The binder covers a patch of a bacterial acylphosphatase made up of a glycine-rich loop, the start of the helix that follows it, a proline-containing loop and the edge of a sheet. It is a 63-residue minibinder that presents two helices to this surface. All structures shown here are computed, and every effect on binding is a prediction, not a measurement.

Target sequence: MTATWQIVVHGLVQGVGFRAACVVEARRIGLAGWVRNRRDGTVEAIAHGEAEQLLALCEWMRQGPPGAQVSSCDVDRTWVAELPLKGFEQRASI

Starting binder sequence: MSEREREREYEILEALEDIADRLFLLYHGARRGGRRRDAEEIEELMKRFYRYAGEYFRRYYRA

Predicted starting complex, target first:
């Protein structure tokens, strides 16, 4: 059964290649969705797939790429996607 | 902070983010290609870049 999760990481997570790394990792896992930076300094991912895939991405995001220092990871497992999600991409920062 | 100052800082932030993303992709490509020496060199550049970018982001988000 597939689901859509919102995953938000806090810490030293911007300026460290997190978005590019997240795209690579999410595509490797096989998830659809997107990742972006937010004005509050966080990195936000919306990911859709099987629970095991979503857990794998969360585990990876708690580590991040080399240079990241993730202090916390917030997950909303009740996210409702408004549009069909195909592939995994980087989106414009907000 | 003035509107002009805010726009300039946003531009700097986005440029730093673009550079960070590009460095990671180069690093990732070198690792996948088995180019160990290249990957190590790029990793050192990433460490240097992240140190300076971290100083900028720390200033930005403290303000």
């Amino acid at each position: 059964m597939t689901a859509t999760w919102q995953i938000v990481v806090h810490g030293l997570v911007q300026g460290v290649g997190f978005r590019a790394a997240c795209v690579v990792e999410a595509r490797r896992i096989g998830l659809a969705g997107w990742v972006r930076n937010r004005r509050d300094g966080t990195v936000e991912a919306i990911a859709h797939g099987e629970a095991e895939q979503l857990l794998a991405l969360c585990e990876w995001m708690r580590q991040g790429p080399p240079g990241a220092q993730v202090s916390s990871c917030d997950v909303d497992r009740t996210w409702v996607a408004e549009l069909p999600l195909k592939g995994f991409e980087q989106r414009a920062s907000i | 902070m003035s509107e002009r100052e805010r726009e300039r800082e946003y531009e700097i932030l986005e440029a730093l983010e673009d550079i960070a993303d590009r460095l990671f992709l180069l690093y990732h490509g070198a690792r996948r290609g088995g180019r160990r020496r290249d990957a190590e060199e790029i990793e050192e550049l990433m460490k240097r870049f992240y140190r300076y970018a971290g100083e900028y982001f720390r200033r930005y988000y403290r303000a």

The binder's first helix runs past target residues Gln14 to Val16 and on to Arg19, Ala20 and Val24. Its second helix reaches from target Pro66 and Gly67 to the turn at Arg39 to Gly41. Each design is compared with the baseline, the best sequence up to that point. Mutations always refer to the binder.

Design 1 combines Glu14→His and Asp18→Ile in the first helix with Phe57→Arg in the second, and predicted affinity falls. In the baseline, Glu14 hydrogen-bonds to target Ser93, Asp18 grazes target Arg19, and Phe57 rests on target Gln14 and Gly15. The variant has no reliable pose. Losing two acids and gaining an arginine may be unfavorable beside a target arginine, but the three effects cannot be separated.

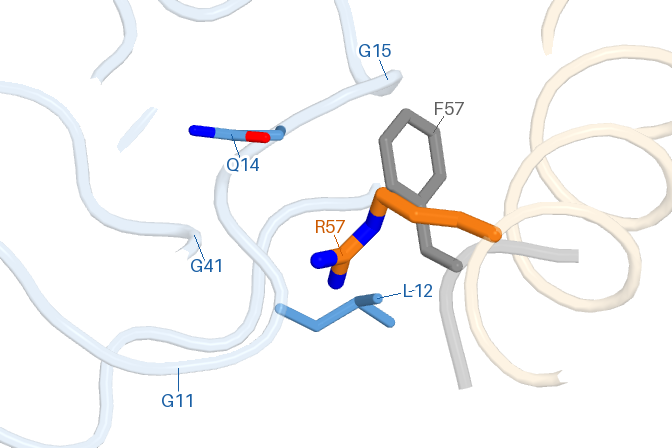
Phe57→Arg near target Leu12, Gln14 and Gly15, with the old side chain in gray, the new one in orange and target residues in blue. These views use one predicted model apiece and draw its polar contacts as dashes; the text goes by what most predictions agree on, which may be fewer bonds.

Design 2 carries Tyr61→His and scores about level with the baseline. Like tyrosine, histidine lies against target Arg39, Asp40 and Gly41 and hydrogen-bonds to the Arg39 backbone. It adds a hydrogen bond to target Gln14 without evident benefit. The turn appears to accept either ring, and Tyr61 stays.

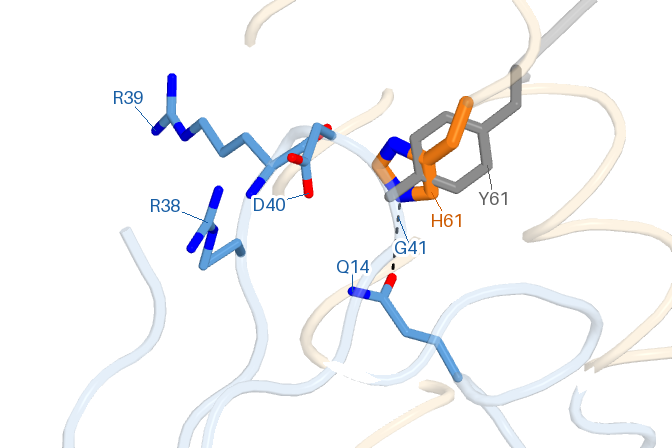
Tyr61→His beside target Gln14, Arg39, Asp40 and Gly41.

With Phe24→Val, design 3 is a poorer predicted binder. The Phe24 ring in the first helix spans target Ala20, Ala21 and Pro65, whereas the variant cannot be placed with confidence. Valine is probably too short to cover this nonpolar patch, and its branched side chain is also less suited to a helix.

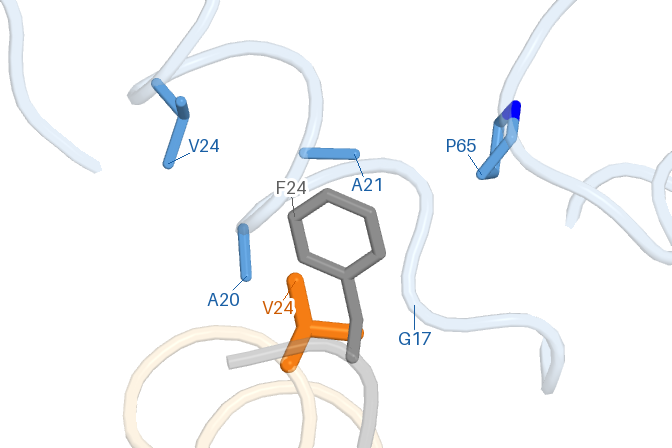
Phe24→Val opposite target Ala20, Ala21 and Pro65.

Design 4 introduces Ala20→Met, Asp21→Leu and Ala53→Thr, and predicted affinity falls steeply. Binder Ala20 sits against target Gly15 and Val16, and Ala53 lightly touches Gly15. Asp21 forms a salt bridge with target Arg19 and hydrogen bonds to target Gln90 and the backbone of target Ala20. No dependable pose emerges. Leucine cannot make those polar contacts, and the enlarged side chains may crowd the loop, so several causes are plausible.

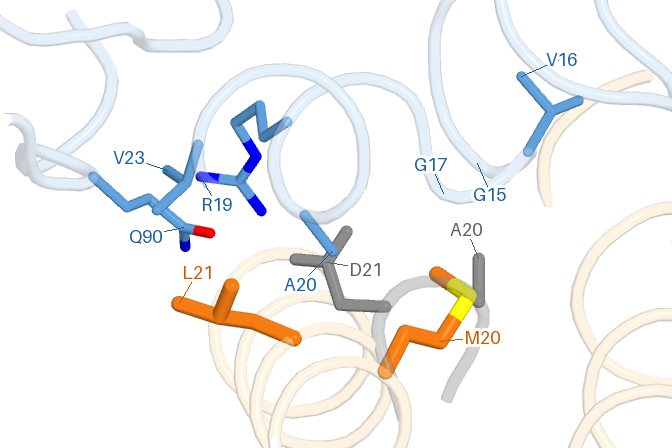
Asp21→Leu and Ala20→Met near target Gly15, Val16, Arg19 and Gln90.

Design 5, the single mutation Glu17→Arg, is far inferior by the score. Glu17 lies along target Gln14 and hydrogen-bonds to target Asn37 and the Gly15 backbone. The variant's placement is uncertain, but a long, positively charged side chain is likely a poor match for a confined site close to target Arg19.

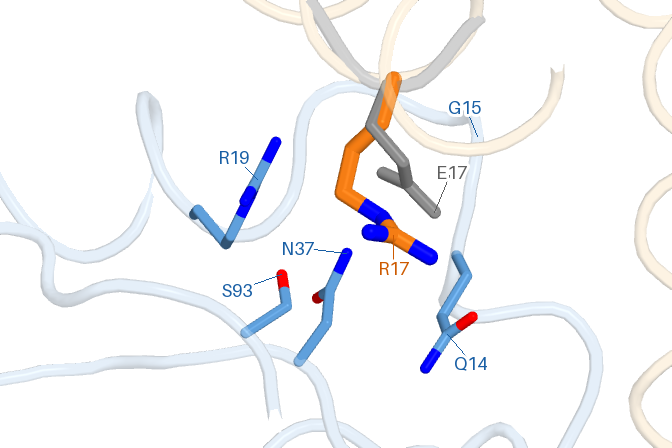
Glu17→Arg, with the variant laid onto the baseline pose, near target Gln14, Gly15, Arg19 and Asn37.

Design 6 brings together Phe24→Tyr, Tyr50→Arg and Tyr61→Phe, and predicted affinity rises sharply. Tyr24 keeps the ring contacts with target Ala20, Ala21 and Pro65. In the second helix, Tyr50 lay against target Gly15, Val16, Pro66 and Gly67 and hydrogen-bonded to the Val16 backbone. Arg50 still touches Val16 and Gly67 but bonds to the Pro66 backbone instead, a natural role for a flexible hydrogen-bond donor. Phe61 stays on target Arg39 to Gly41 while giving up the backbone hydrogen bond. The gain cannot be assigned to any one mutation, and all three pass into the new baseline.

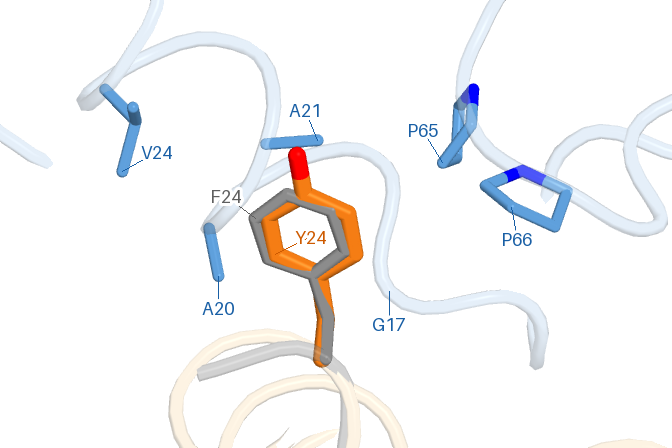
Phe24→Tyr opposite target Ala20, Ala21, Pro65 and Pro66.

Met46→Tyr makes design 7 a poorer predicted binder. Met46, in the second helix, has no lasting contact with the target. Tyrosine reaches the backbone of target Val16 and Pro66 and hydrogen-bonds to both, while binder Arg50 gains contact with Pro66. These additions do not explain the decline, and they show that a richer set of contacts need not score better.

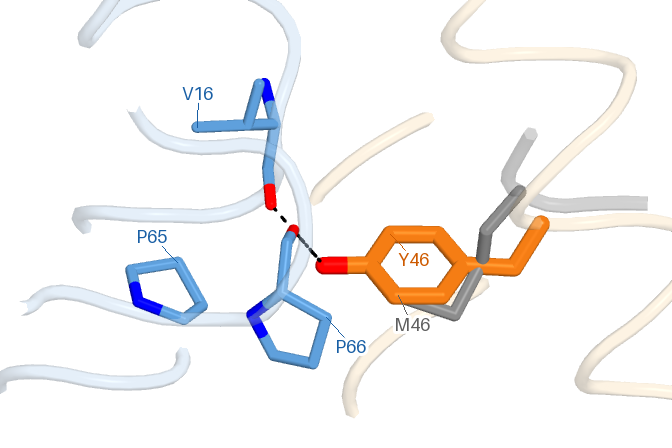
Met46→Tyr near target Val16, Pro65 and Pro66.

In design 8, Phe49→Thr causes a large fall in predicted affinity. Phe49 only brushes target Gly15, yet the variant loses any well-defined pose. So small a contact hardly accounts for this. The ring may instead support the packing between the binder's helices, which a small polar residue would do poorly.

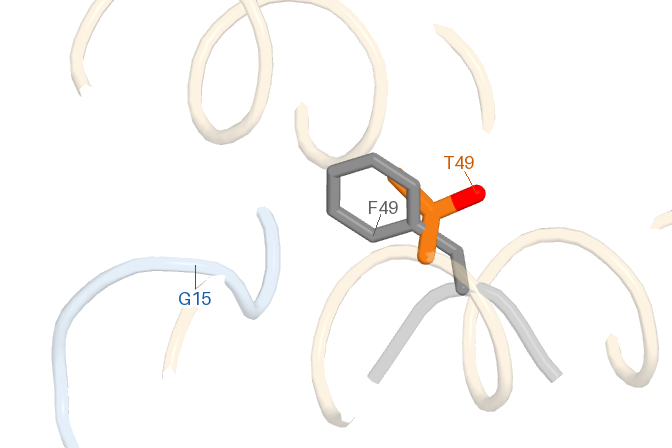
Phe49→Thr near target Gly15, with the variant laid onto the baseline pose.

Design 9 contains Glu14→Asp, Ala20→Leu and Arg50→Asn, and it is much inferior by the score. In the current baseline, Glu14 pairs with target Arg19 as well as bonding to Ser93. Binder Ala20 fits against target Gly15 and Val16, and Arg50 reaches the Pro66 backbone. The variant's binding mode is unresolved. Two polar side chains become shorter while a closely packed one grows, and any of these changes could contribute.

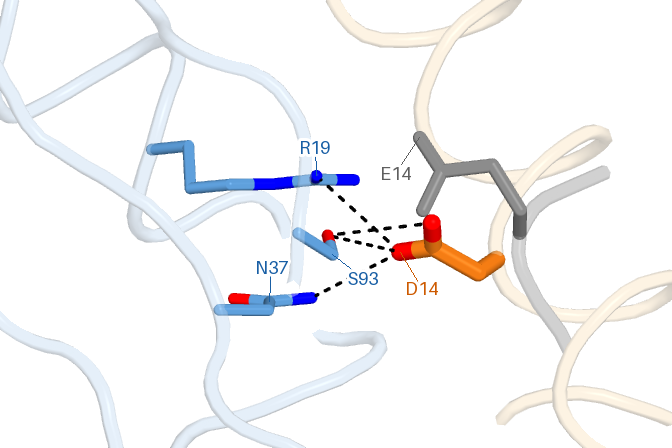
Glu14→Asp near target Arg19, Asn37 and Ser93.

Design 10, with Glu17→Leu, Asp18→Tyr and Phe61→His, is a far poorer predicted binder. Leucine cannot reproduce the Glu17 hydrogen bonds to target Gly15 and Asn37, and tyrosine replaces an acid at the edge of target Arg19 with a bulky ring. No trustworthy pose is obtained. Histidine was tolerated against the Arg39 turn in design 2, which points tentatively to the first-helix mutations.

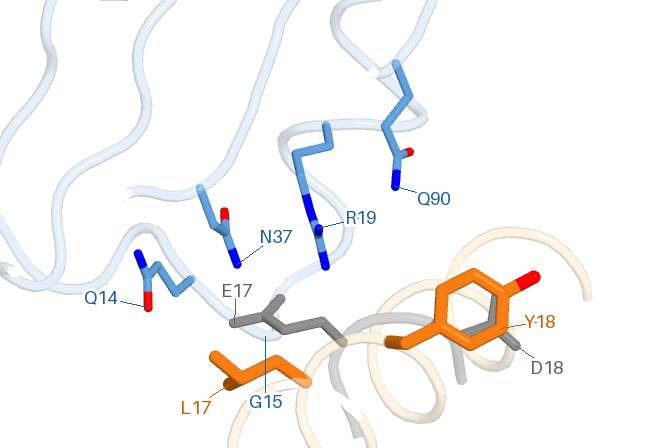
Glu17→Leu and Asp18→Tyr near target Gly15, Arg19, Asn37 and Gln90.

Design 11 makes the mutation Ile19→Arg, and predicted affinity falls. Neither side chain holds a contact with the target, so the interface offers no direct explanation. Replacing a hydrophobic residue with a charged one may disturb the packing of the binder's first helix.

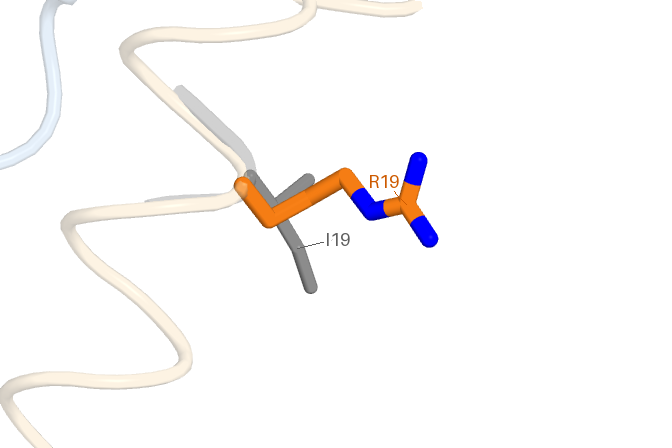
Ile19→Arg in the binder, with no target residue close enough to be drawn.

Tyr24→Met leaves design 12 markedly inferior by the score. Methionine retains the contacts with target Ala20, Ala21 and Pro65 and also touches target Gly17. Touching the same residues is evidently not enough. Taken with the valine result, this suggests that a broad, rigid ring covers the patch better than an aliphatic side chain.

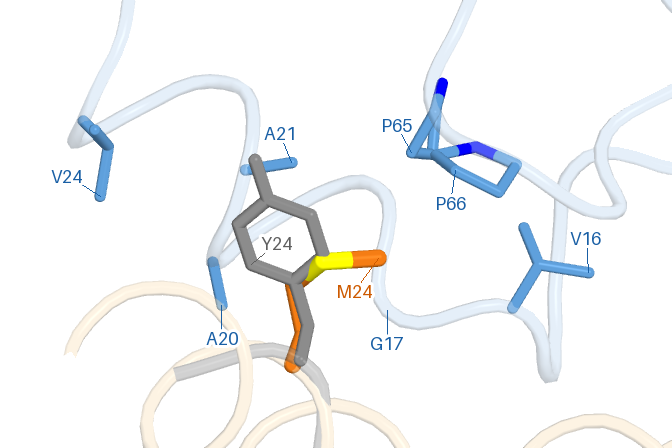
Tyr24→Met near target Gly17, Ala20, Ala21 and Pro65.

Design 13 combines Asp21→Asn, Leu25→Ile and Phe49→Gln, and predicted affinity drops a long way. Asparagine resembles Asp21 in shape but lacks the charge for the salt bridge with target Arg19. Isoleucine alters the side chain that rests on target Ala20, and glutamine removes the ring next to target Gly15. The complex is not modelled with confidence. Since replacing Phe49 alone was very costly in design 8, the decline cannot simply be attributed to the lost charge.

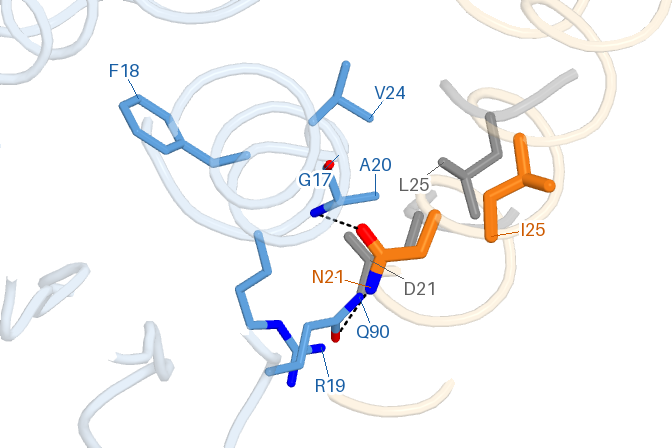
Asp21→Asn and Leu25→Ile near target Arg19, Ala20, Val24 and Gln90.

Design 14 carries Asp18→Glu, Ala20→His and Tyr27→Asn and is a much poorer predicted binder. Glu18 remains peripheral, skimming target Arg19 and Gln90. His20 loses the alanine's fit against target Gly15 and Val16 and only grazes Gly17, while Asn27 gives up the tyrosine's contact with target Pro66.

The changes spread along the first helix. Binder Tyr10 gains a hydrogen bond to target Gln14, and Glu14 bonds to target Asn37 and presses against Ser93. However, binder Glu17 leaves target Gln14, Asp21 loses its bond to the backbone of target Ala20, and Tyr24 leaves target Pro65. This pattern would fit a helix displaced by the larger residue at position 20, although that mutation is not isolated.

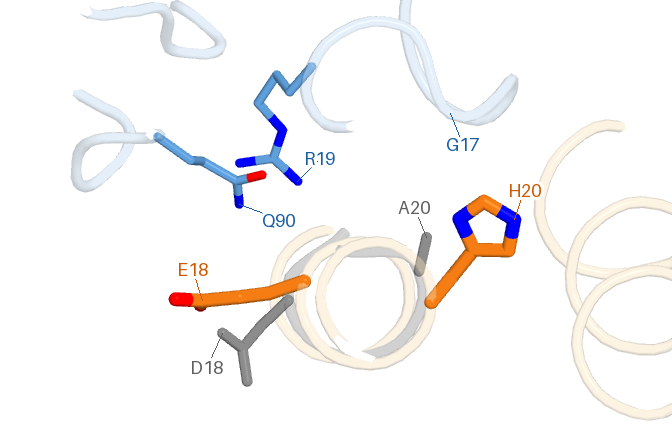
Ala20→His and Asp18→Glu near target Gly17, Arg19 and Gln90, with the old binder laid onto the new pose.

With Tyr24→His in design 15, predicted affinity falls sharply. The variant yields no convincing pose in place of the tyrosine's packing on target Ala20, Ala21 and Pro65. Histidine is aromatic but smaller and more polar, so this patch seems to need a large, mostly hydrophobic ring.

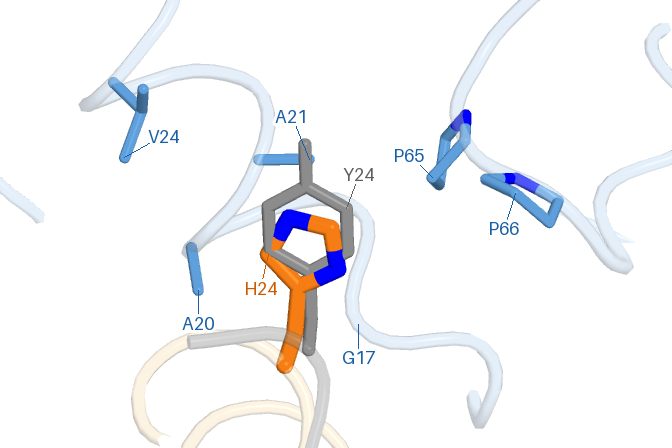
Tyr24→His opposite target Ala20, Ala21, Pro65 and Pro66.

Design 16 introduces Glu17→Ser and is far superior by the score. Serine keeps both hydrogen bonds, to target Asn37 and the Gly15 backbone, and gives up the contact along target Gln14. A small hydroxyl group may satisfy these partners without the cost of confining a long, charged side chain. That reading also fits the poor results with arginine and, in combination, leucine. Ser17 joins the baseline.

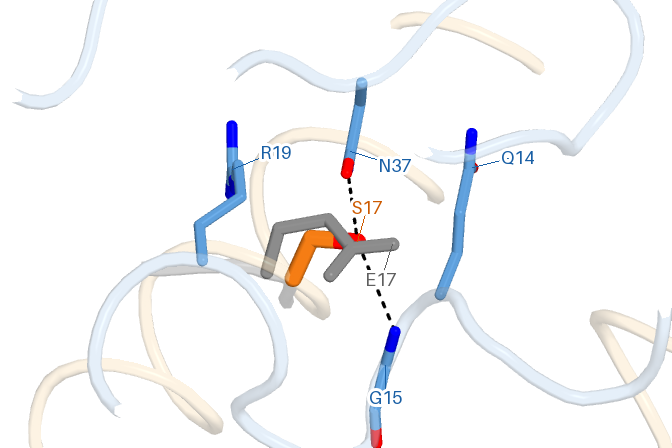
Glu17→Ser near target Gln14, Gly15, Arg19 and Asn37.

Glu14→Asn in design 17 leaves predicted affinity essentially unchanged. Asparagine loses both the salt bridge to target Arg19 and the hydrogen bond to target Ser93. Meanwhile, the backbone of binder Ser17 gains a hydrogen bond to Arg19, and binder Asp21 gains one to target Gln90. These may compensate, or the Glu14 contacts may contribute little to begin with. The baseline keeps Glu14.

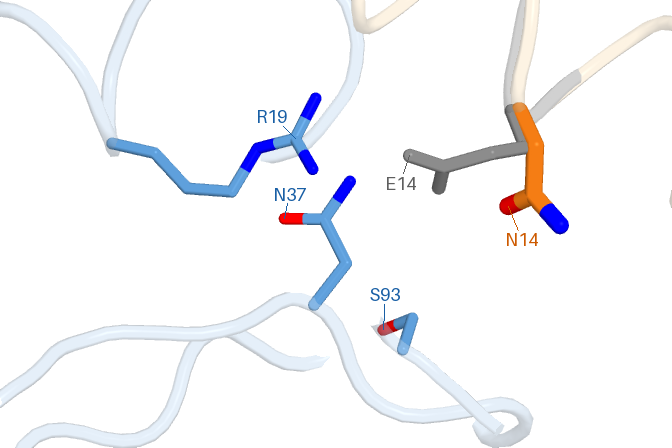
Glu14→Asn near target Arg19, Asn37 and Ser93.

Design 18 combines Glu7→His, Ala20→Leu and Tyr24→Met, and it is a far poorer predicted binder. The mutations remove an acid paired with target Arg39, add bulk against target Gly15 and Val16, and take the ring away from target Pro65. The resulting pose is unreliable. Methionine at position 24 was already very costly alone, so little can be concluded about the other two.

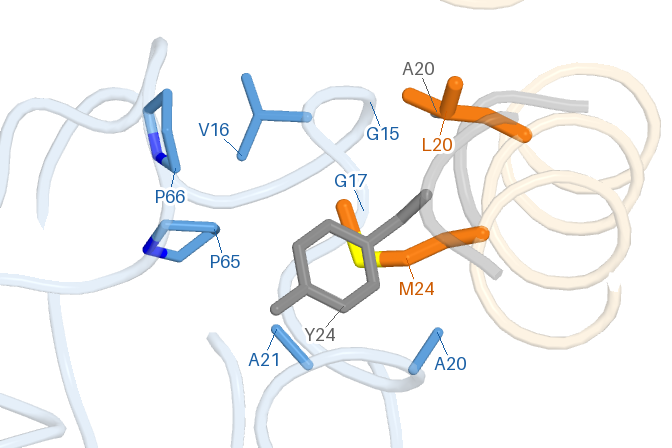
Tyr24→Met and Ala20→Leu near target Gly15, Val16, Ala20 and Pro65.

Design 19 makes Tyr10→Ala, Glu14→Arg and Asp21→Ala, and predicted affinity falls heavily. In the baseline, Tyr10 leans on target Arg39, while Glu14 and Asp21 both form salt bridges with target Arg19. The variant has no clear placement. Removing both acids and putting a positive charge near Arg19 is a plausible cause, though the missing tyrosine may also matter.

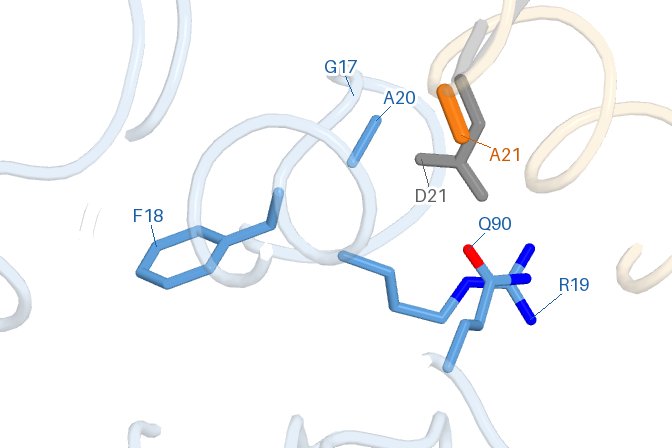
Asp21→Ala near target Arg19, Ala20 and Gln90, with the variant laid onto the baseline pose.

The best sequence overall is design 16, which carries Glu17→Ser, Phe24→Tyr, Tyr50→Arg and Tyr61→Phe. It is a far better predicted binder than the starting design, and its interface is modelled with confidence.

Final binder sequence: MSEREREREYEILEALSDIADRLYLLYHGARRGGRRRDAEEIEELMKRFRRYAGEYFRRYFRA

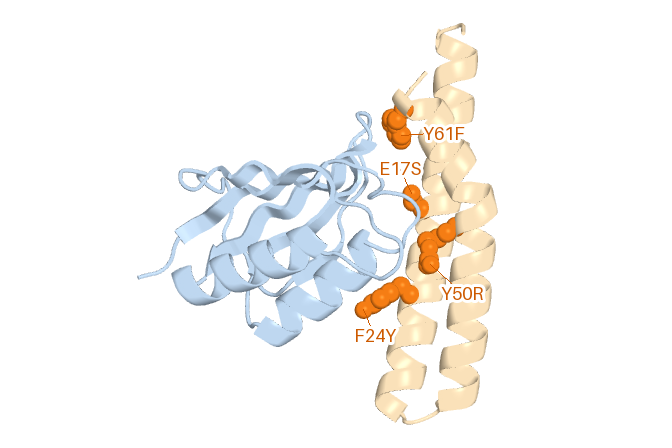
The final complex, with the target in pale blue, the binder in pale orange and side chains that differ from the start as orange spheres.

Against this target, the predictions favor small side chains where the binder's first helix meets the Gly15 loop. Position 17 does best with serine, which hydrogen-bonds to target Gly15 and Asn37. Position 20 appears to need alanine, since every larger residue scores poorly, though always alongside other mutations. Position 24 calls for a large aromatic ring, tyrosine or phenylalanine, over target Ala20, Ala21 and Pro65. An acid at position 21 facing target Arg19 is also favored, again on evidence from combined mutations, whereas the acid at position 14 can give way to asparagine.

In the second helix, the favored arrangement has Arg50 at the backbone of target Pro66, Phe57 over target Gln14 and Gly15, and a ring at position 61 against the Arg39 turn. Binder Ile19 and Phe49 are best kept despite making little or no target contact. The predictions argue against bulk beside the glycine-rich loop, positive charge near target Arg19, smaller or aliphatic residues at position 24, and judging a mutation by its added contacts alone.